Designing a nanobody against a DUF1294 protein

Our target was a DUF1294 domain-containing protein from Planctomycetota, possibly just one domain of it. The site was a stretch of helices and loops rich in lysine and arginine.

The target sequence was: MRVNITVAGVYGLMSLITFVAYYLDKRAARLGRPRTPEVTLHVLEIFGGWPGALVAQRLIRHKNAKLSYQFVFWVIVMVHVAGWAMVWKQT

The starting nanobody was: EVQLVESGGGLVQTGGSLRLSCTASGSISVFADIGWYRQVPGTQYELVAGIDDDGDLNYEDSVKGRFTISRDNAKNTLYLQMNSLKPEDTGMYYCAGWLDLTGSYSWGQGTQVTVSS

All structures and binding outcomes here were predicted by computation, and none was measured.

At the start, the binder's CDR2 aspartates D52, D54 and D56 surrounded target K26, while its D33 and D53 paired with target R35. Binder W98 and Y105, in CDR3, lay along the target loop around P34, and framework residues Y37 and L47 met target G32. Each candidate was made from the best design so far, the parent sequence.

We began with D56→S, which removed a salt bridge to target K26. Relative to the parent sequence, it was predicted to bind far worse. No reliable pose emerged, but serine probably could not replace the negative charge beside that lysine.

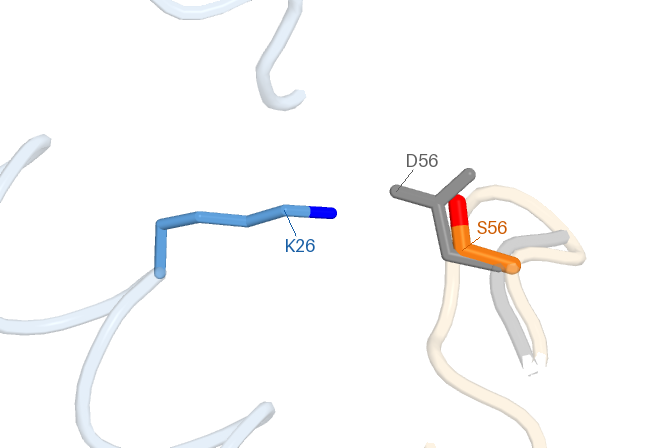
D56→S is overlaid on the parent pose near target K26, with the old side chain gray, the new one orange and the target blue. Throughout, dashed lines are the polar contacts of just the one model drawn; the text follows the consensus of the predictions, so the two can differ.

L57→I + S104→D changed a CDR2 and a CDR3 residue, neither in steady contact with the target. This candidate's predicted affinity sank below the parent's. Its placement was uncertain, and the contacts offered no explanation.

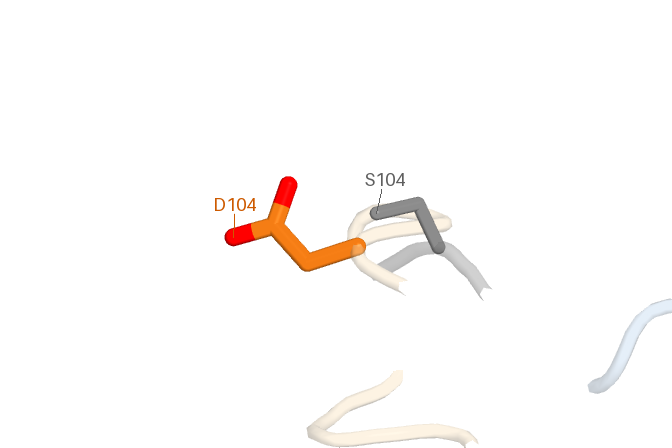
S104→D is overlaid on the parent pose, with no target residue nearby.

T102→I put a hydrophobic side chain at a CDR3 position with no regular target partner. There was reason to expect much weaker binding. The complex could not be modelled with confidence, and an altered loop shape was only a guess at the cause.

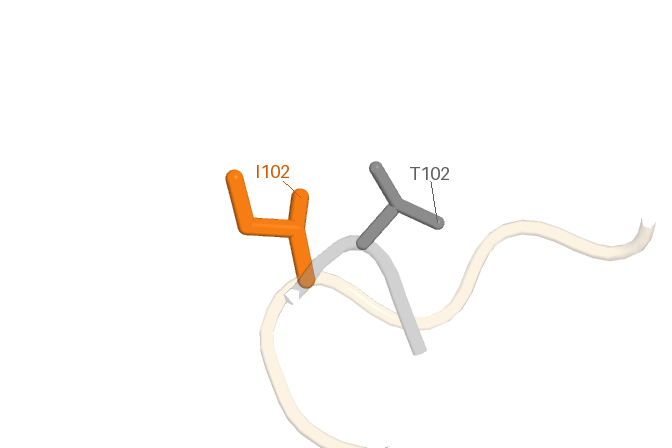
T102→I is overlaid on the parent pose, with no target residue in range.

D52→S + W98→D replaced a salt bridge to target K26 and a ring resting against target P34 and R35. The pair was predicted to bind far worse than the parent, and gave no dependable pose. Lost charge, lost packing or both could have been responsible.

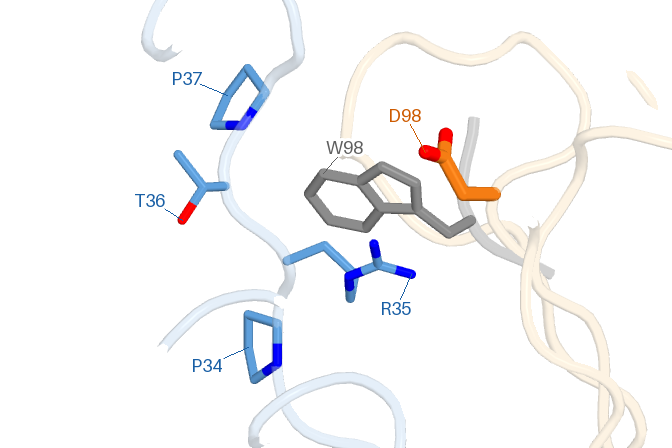
W98→D is overlaid on the parent pose beside target P34, R35, T36 and P37.

L99→D made a CDR3 residue acidic where the leucine had no lasting target contact. Computed affinity rose, and this became the parent sequence. The aspartate found no steady partner either, so contacts did not explain the gain; longer-range attraction to the basic site may have helped.

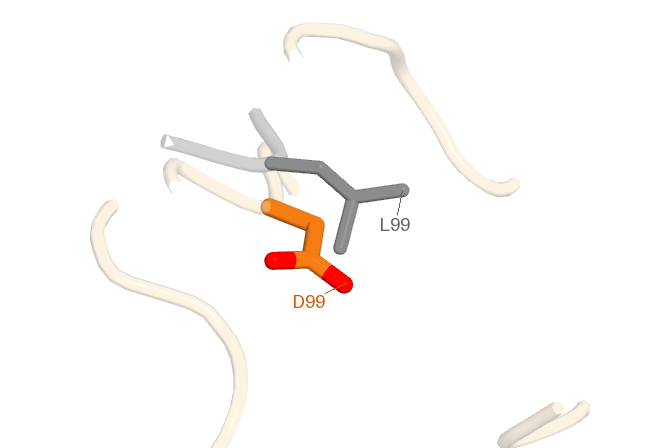
L99→D is shown with no target residue close enough to draw.

A32→L enlarged a CDR1 side chain that had made no consistent contact. There was reason to expect stronger binding, and the mutation was kept. The leucine packed against target E38, while binder D100 gained packing on E38 and a hydrogen bond to its backbone. Leucine probably filled space that alanine could not reach.

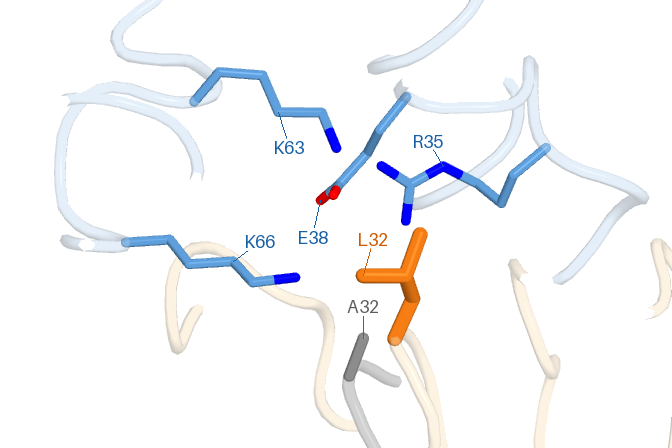
A32→L is shown with target R35, E38, K63 and K66.

D54→I replaced an aspartate that formed a salt bridge with target K26, lay against H62, and hydrogen-bonded to H62 and the backbone of K63. Relative to the parent, it was predicted to bind far worse. No convincing pose was found, plausibly because a hydrocarbon side chain could supply none of those polar bonds.

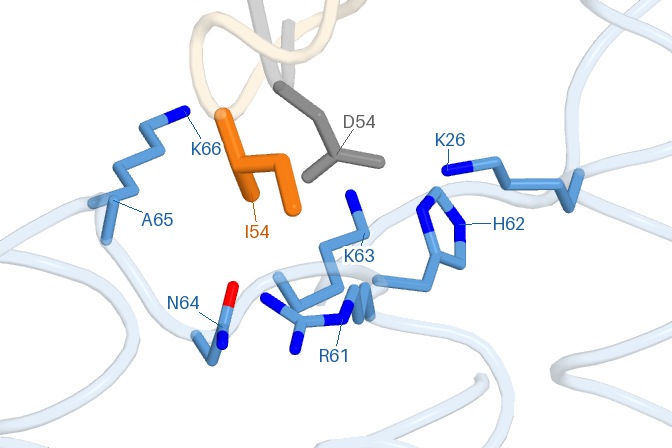
D54→I is shown with target K26 and the R61 to K66 loop.

D54→Y + D56→P changed that same aspartate along with another partner of target K26. Modelled affinity fell far below the parent's, leaving the pose unresolved. Two lost charges were a likely cause, though tyrosine's bulk or proline's rigidity could have contributed.

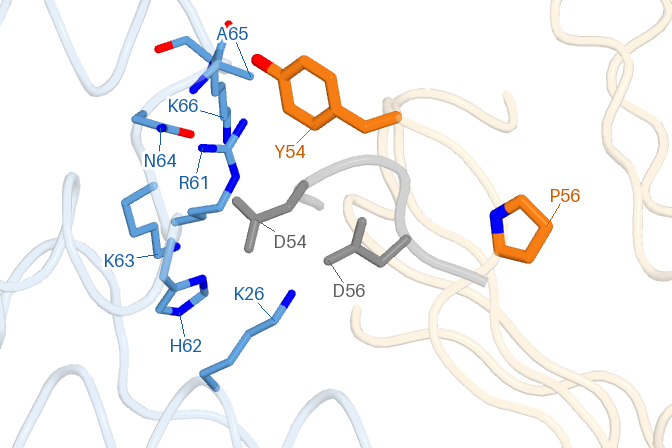
D54→Y + D56→P is overlaid on the parent pose near target K26, H62 and K63.

D53→Q neutralized a CDR2 residue that formed salt bridges with target R35 and K63 while sitting near the acidic E38. There was reason to expect much weaker binding. Glutamine hydrogen-bonded to R35 and K63 and packed against H62 and K63, while binder D100 lost its bond to the E38 backbone. Neutral contacts were apparently a poor substitute for charge pairing.

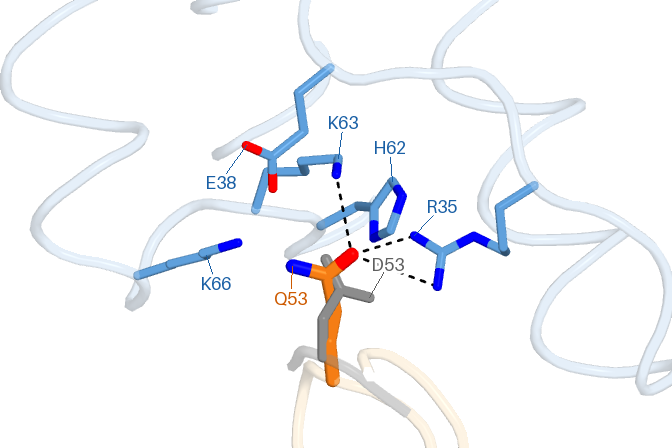
D53→Q is shown with target R35, E38, H62 and K63.

L32→P + Y105→P replaced the leucine against target E38 and a tyrosine that touched target P34 and hydrogen-bonded to the backbone of G32 and R33. This candidate was predicted to bind far worse than its parent and could not be placed reliably. The prolines may have cost those contacts or distorted their loops.

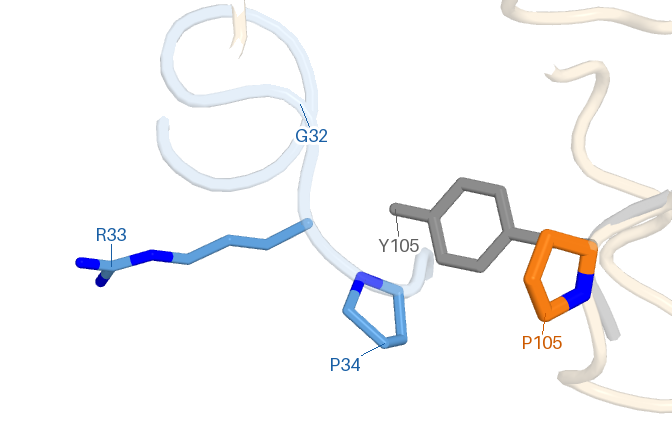
Y105→P is overlaid on the parent pose beside target G32, R33 and P34.

D53→E + N58→Y lengthened the acid paired with target R35 and K63 and enlarged the residue lying against target R30. Predicted affinity rose above the parent's, and both mutations were carried forward. Glutamate kept both salt bridges, though it lay near target D25 as well as E38. Tyrosine still met R30 and added a hydrogen bond to target K26. Binder L32 now also reached target R35 and K66, while the framework lost some contact with target G32. Retained charge plus extra reach may have helped, but neither mutation could be credited alone.

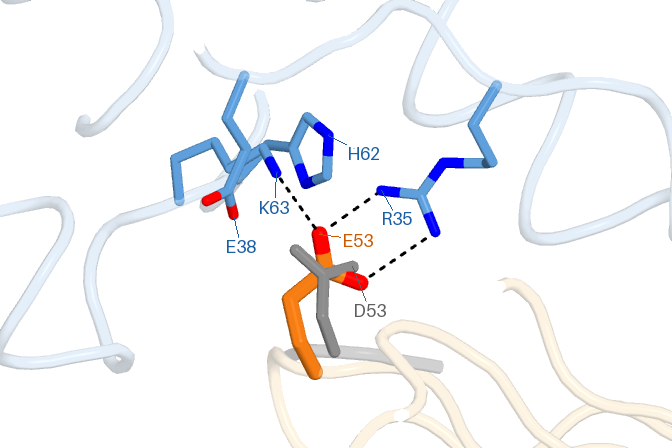
D53→E is shown with target R35, E38, H62 and K63.

D33→S removed CDR1's salt bridge to target R35. Binding was expected to be neither stronger nor weaker, so the parent stayed. Serine hydrogen-bonded to R35, and binder Y37, L47 and Y105 gained contacts with target G32, although binder L32 lost touch with R35. Perhaps the charge was dispensable because binder E53 still paired with that arginine.

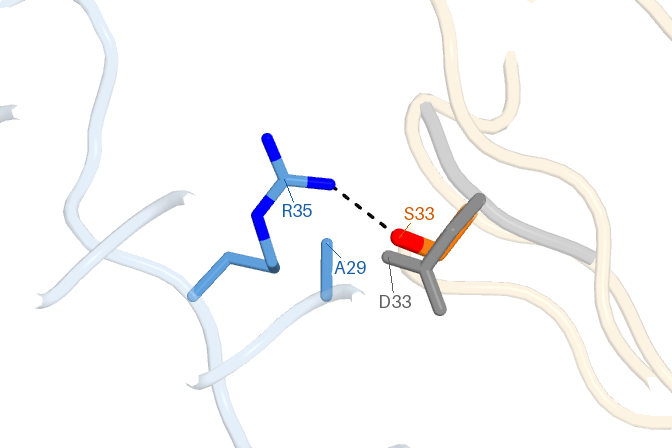
D33→S is shown with target A29 and R35.

V30→S + D33→S removed the same salt bridge and also replaced a CDR1 valine with no stable target contact. It was predicted to bind about as well as the parent, which was retained. Binder S33 again hydrogen-bonded to target R35, while S30 found no partner and seemed to add little.

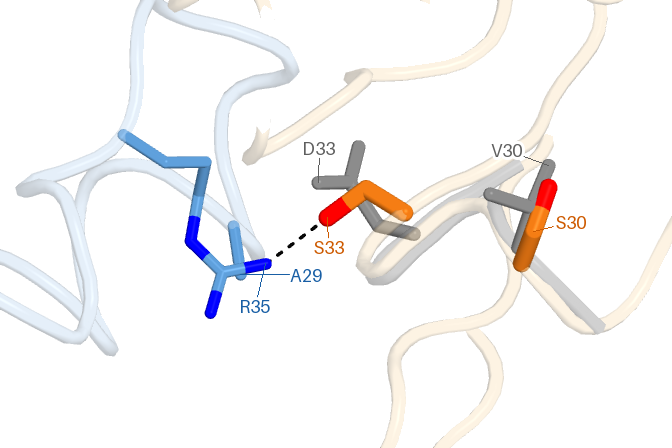
V30→S + D33→S is shown with target A29 and R35.

V30→S then changed that unengaged valine alone. Computed affinity stayed level, and the mutation was not adopted. Serine made no steady contact either, suggesting that this position lay outside the working interface.

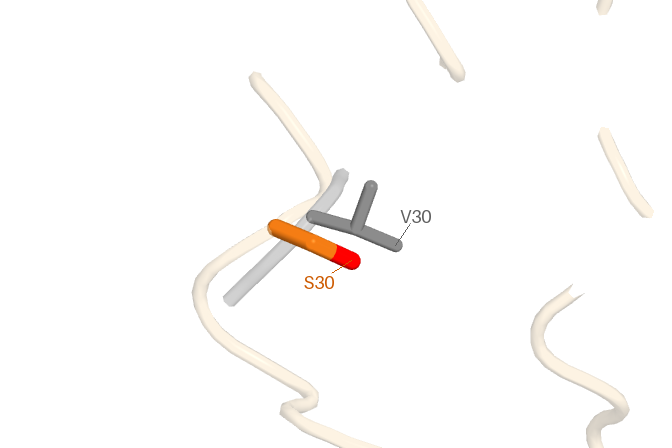
V30→S is shown with no target residue nearby.

D52→Y put an aromatic ring in place of an acid paired with target K26. There was reason to expect far weaker binding. With no trustworthy pose, I could only infer that the lost salt bridge, perhaps with crowding, was responsible.

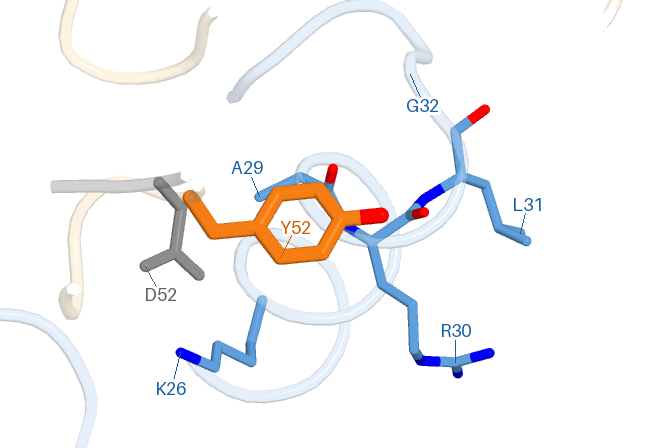
D52→Y is overlaid on the parent pose near target K26 and A29 to G32.

V30→S + L57→I altered two residues without steady target partners. Relative to the parent, which stayed in place, predicted binding was about the same. Neither new residue engaged the target. This hinted that S104→D had caused the earlier loss alongside L57→I, although the parent had since changed.

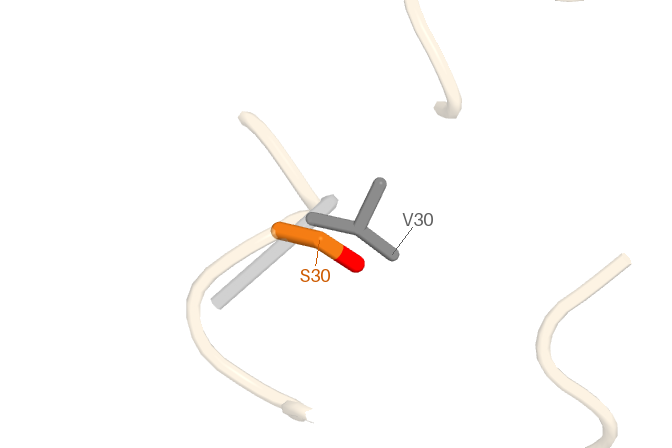
V30→S is shown in this double mutant, with no target residue in range.

D56→P + Y58→W replaced a salt bridge to target K26 and the tyrosine that hydrogen-bonded to K26 and leaned on R30. Predicted affinity sank far below the parent's, with no clear pose. As with serine at binder position 56, the missing charge may have been enough, so tryptophan's own effect remained unknown.

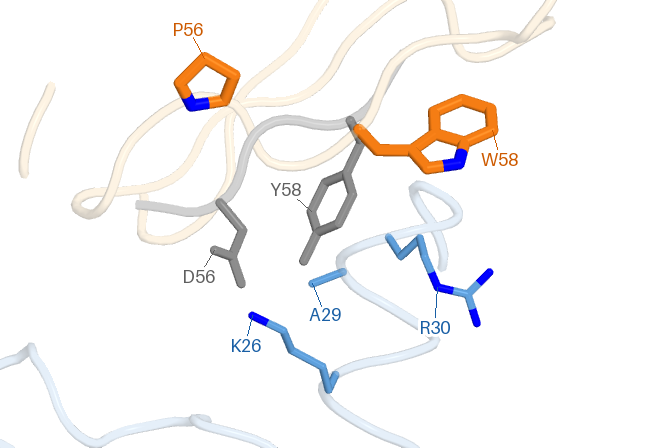
D56→P + Y58→W is overlaid on the parent pose near target K26, A29 and R30.

D33→Q + D52→Y removed salt bridges to target R35 and K26, respectively. Much weaker binding was expected, and the binder's placement was uncertain. Since D52→Y had fared similarly alone, it probably sufficed to explain the result.

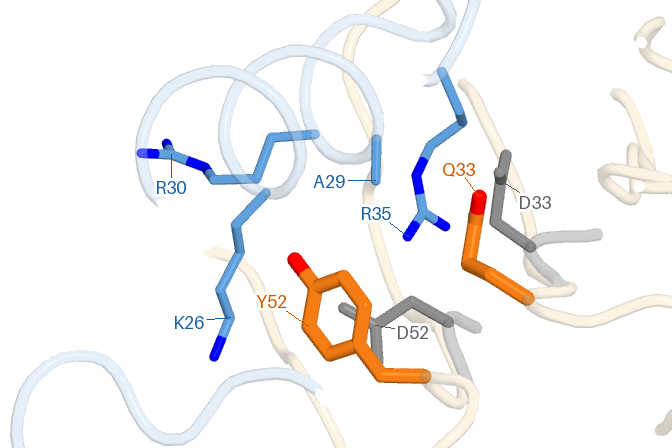
D33→Q + D52→Y is shown with target K26, A29, R30 and R35.

W98→Y + D100→E shrank the ring against target P34 and R35 and lengthened the acid that touched target E38 and bonded to its backbone. The pair was predicted to bind far worse than the parent. Tyrosine kept R35 but lost P34, and glutamate traded its packing and hydrogen bond with E38 for a salt bridge to target K66. Binder L32 also lost E38 and K66. New contacts, including some from CDR2 to target R61, apparently could not offset the lost fit.

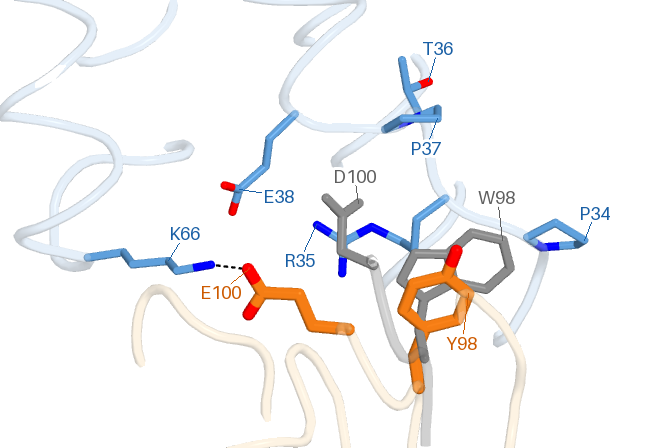
W98→Y + D100→E is shown with target P34, R35, E38 and K66.

The best design overall carried A32→L + D53→E + N58→Y + L99→D. It was predicted to bind far better than the start, with a confidently modelled interface.

Its sequence was: EVQLVESGGGLVQTGGSLRLSCTASGSISVFLDIGWYRQVPGTQYELVAGIDEDGDLYYEDSVKGRFTISRDNAKNTLYLQMNSLKPEDTGMYYCAGWDDLTGSYSWGQGTQVTVSS

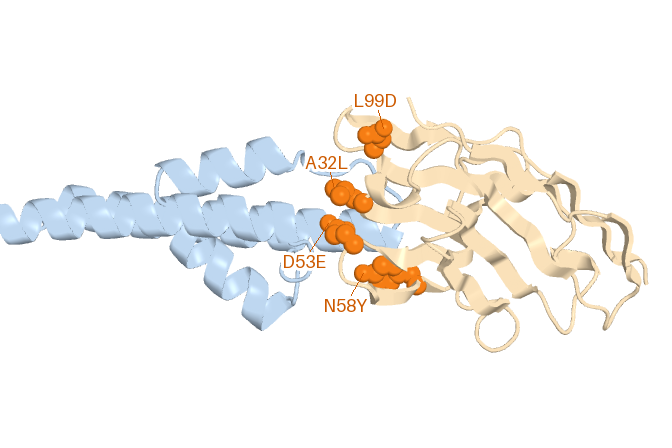
The whole final complex is shown with the target pale blue, the binder pale orange and the mutated side chains as orange spheres.

So what did this target want? The predictions favored an acidic CDR2, with aspartates at binder positions 52, 54 and 56 around target K26, and an acid at 53 reaching target R35 and K63. Glutamate at 53 did well together with tyrosine at 58. They also favored binder L32 against target E38, and D99 despite its lack of a steady partner. The best design kept binder W98 and Y105 along the target's P34 loop and D100 at the E38 backbone, though these were only ever changed in pairs.

Serine was tolerated at binder positions 30 and 33. The predictions argued against neutralizing any CDR2 acid or placing isoleucine at 102 and, less certainly, against loop prolines or aspartate at 104.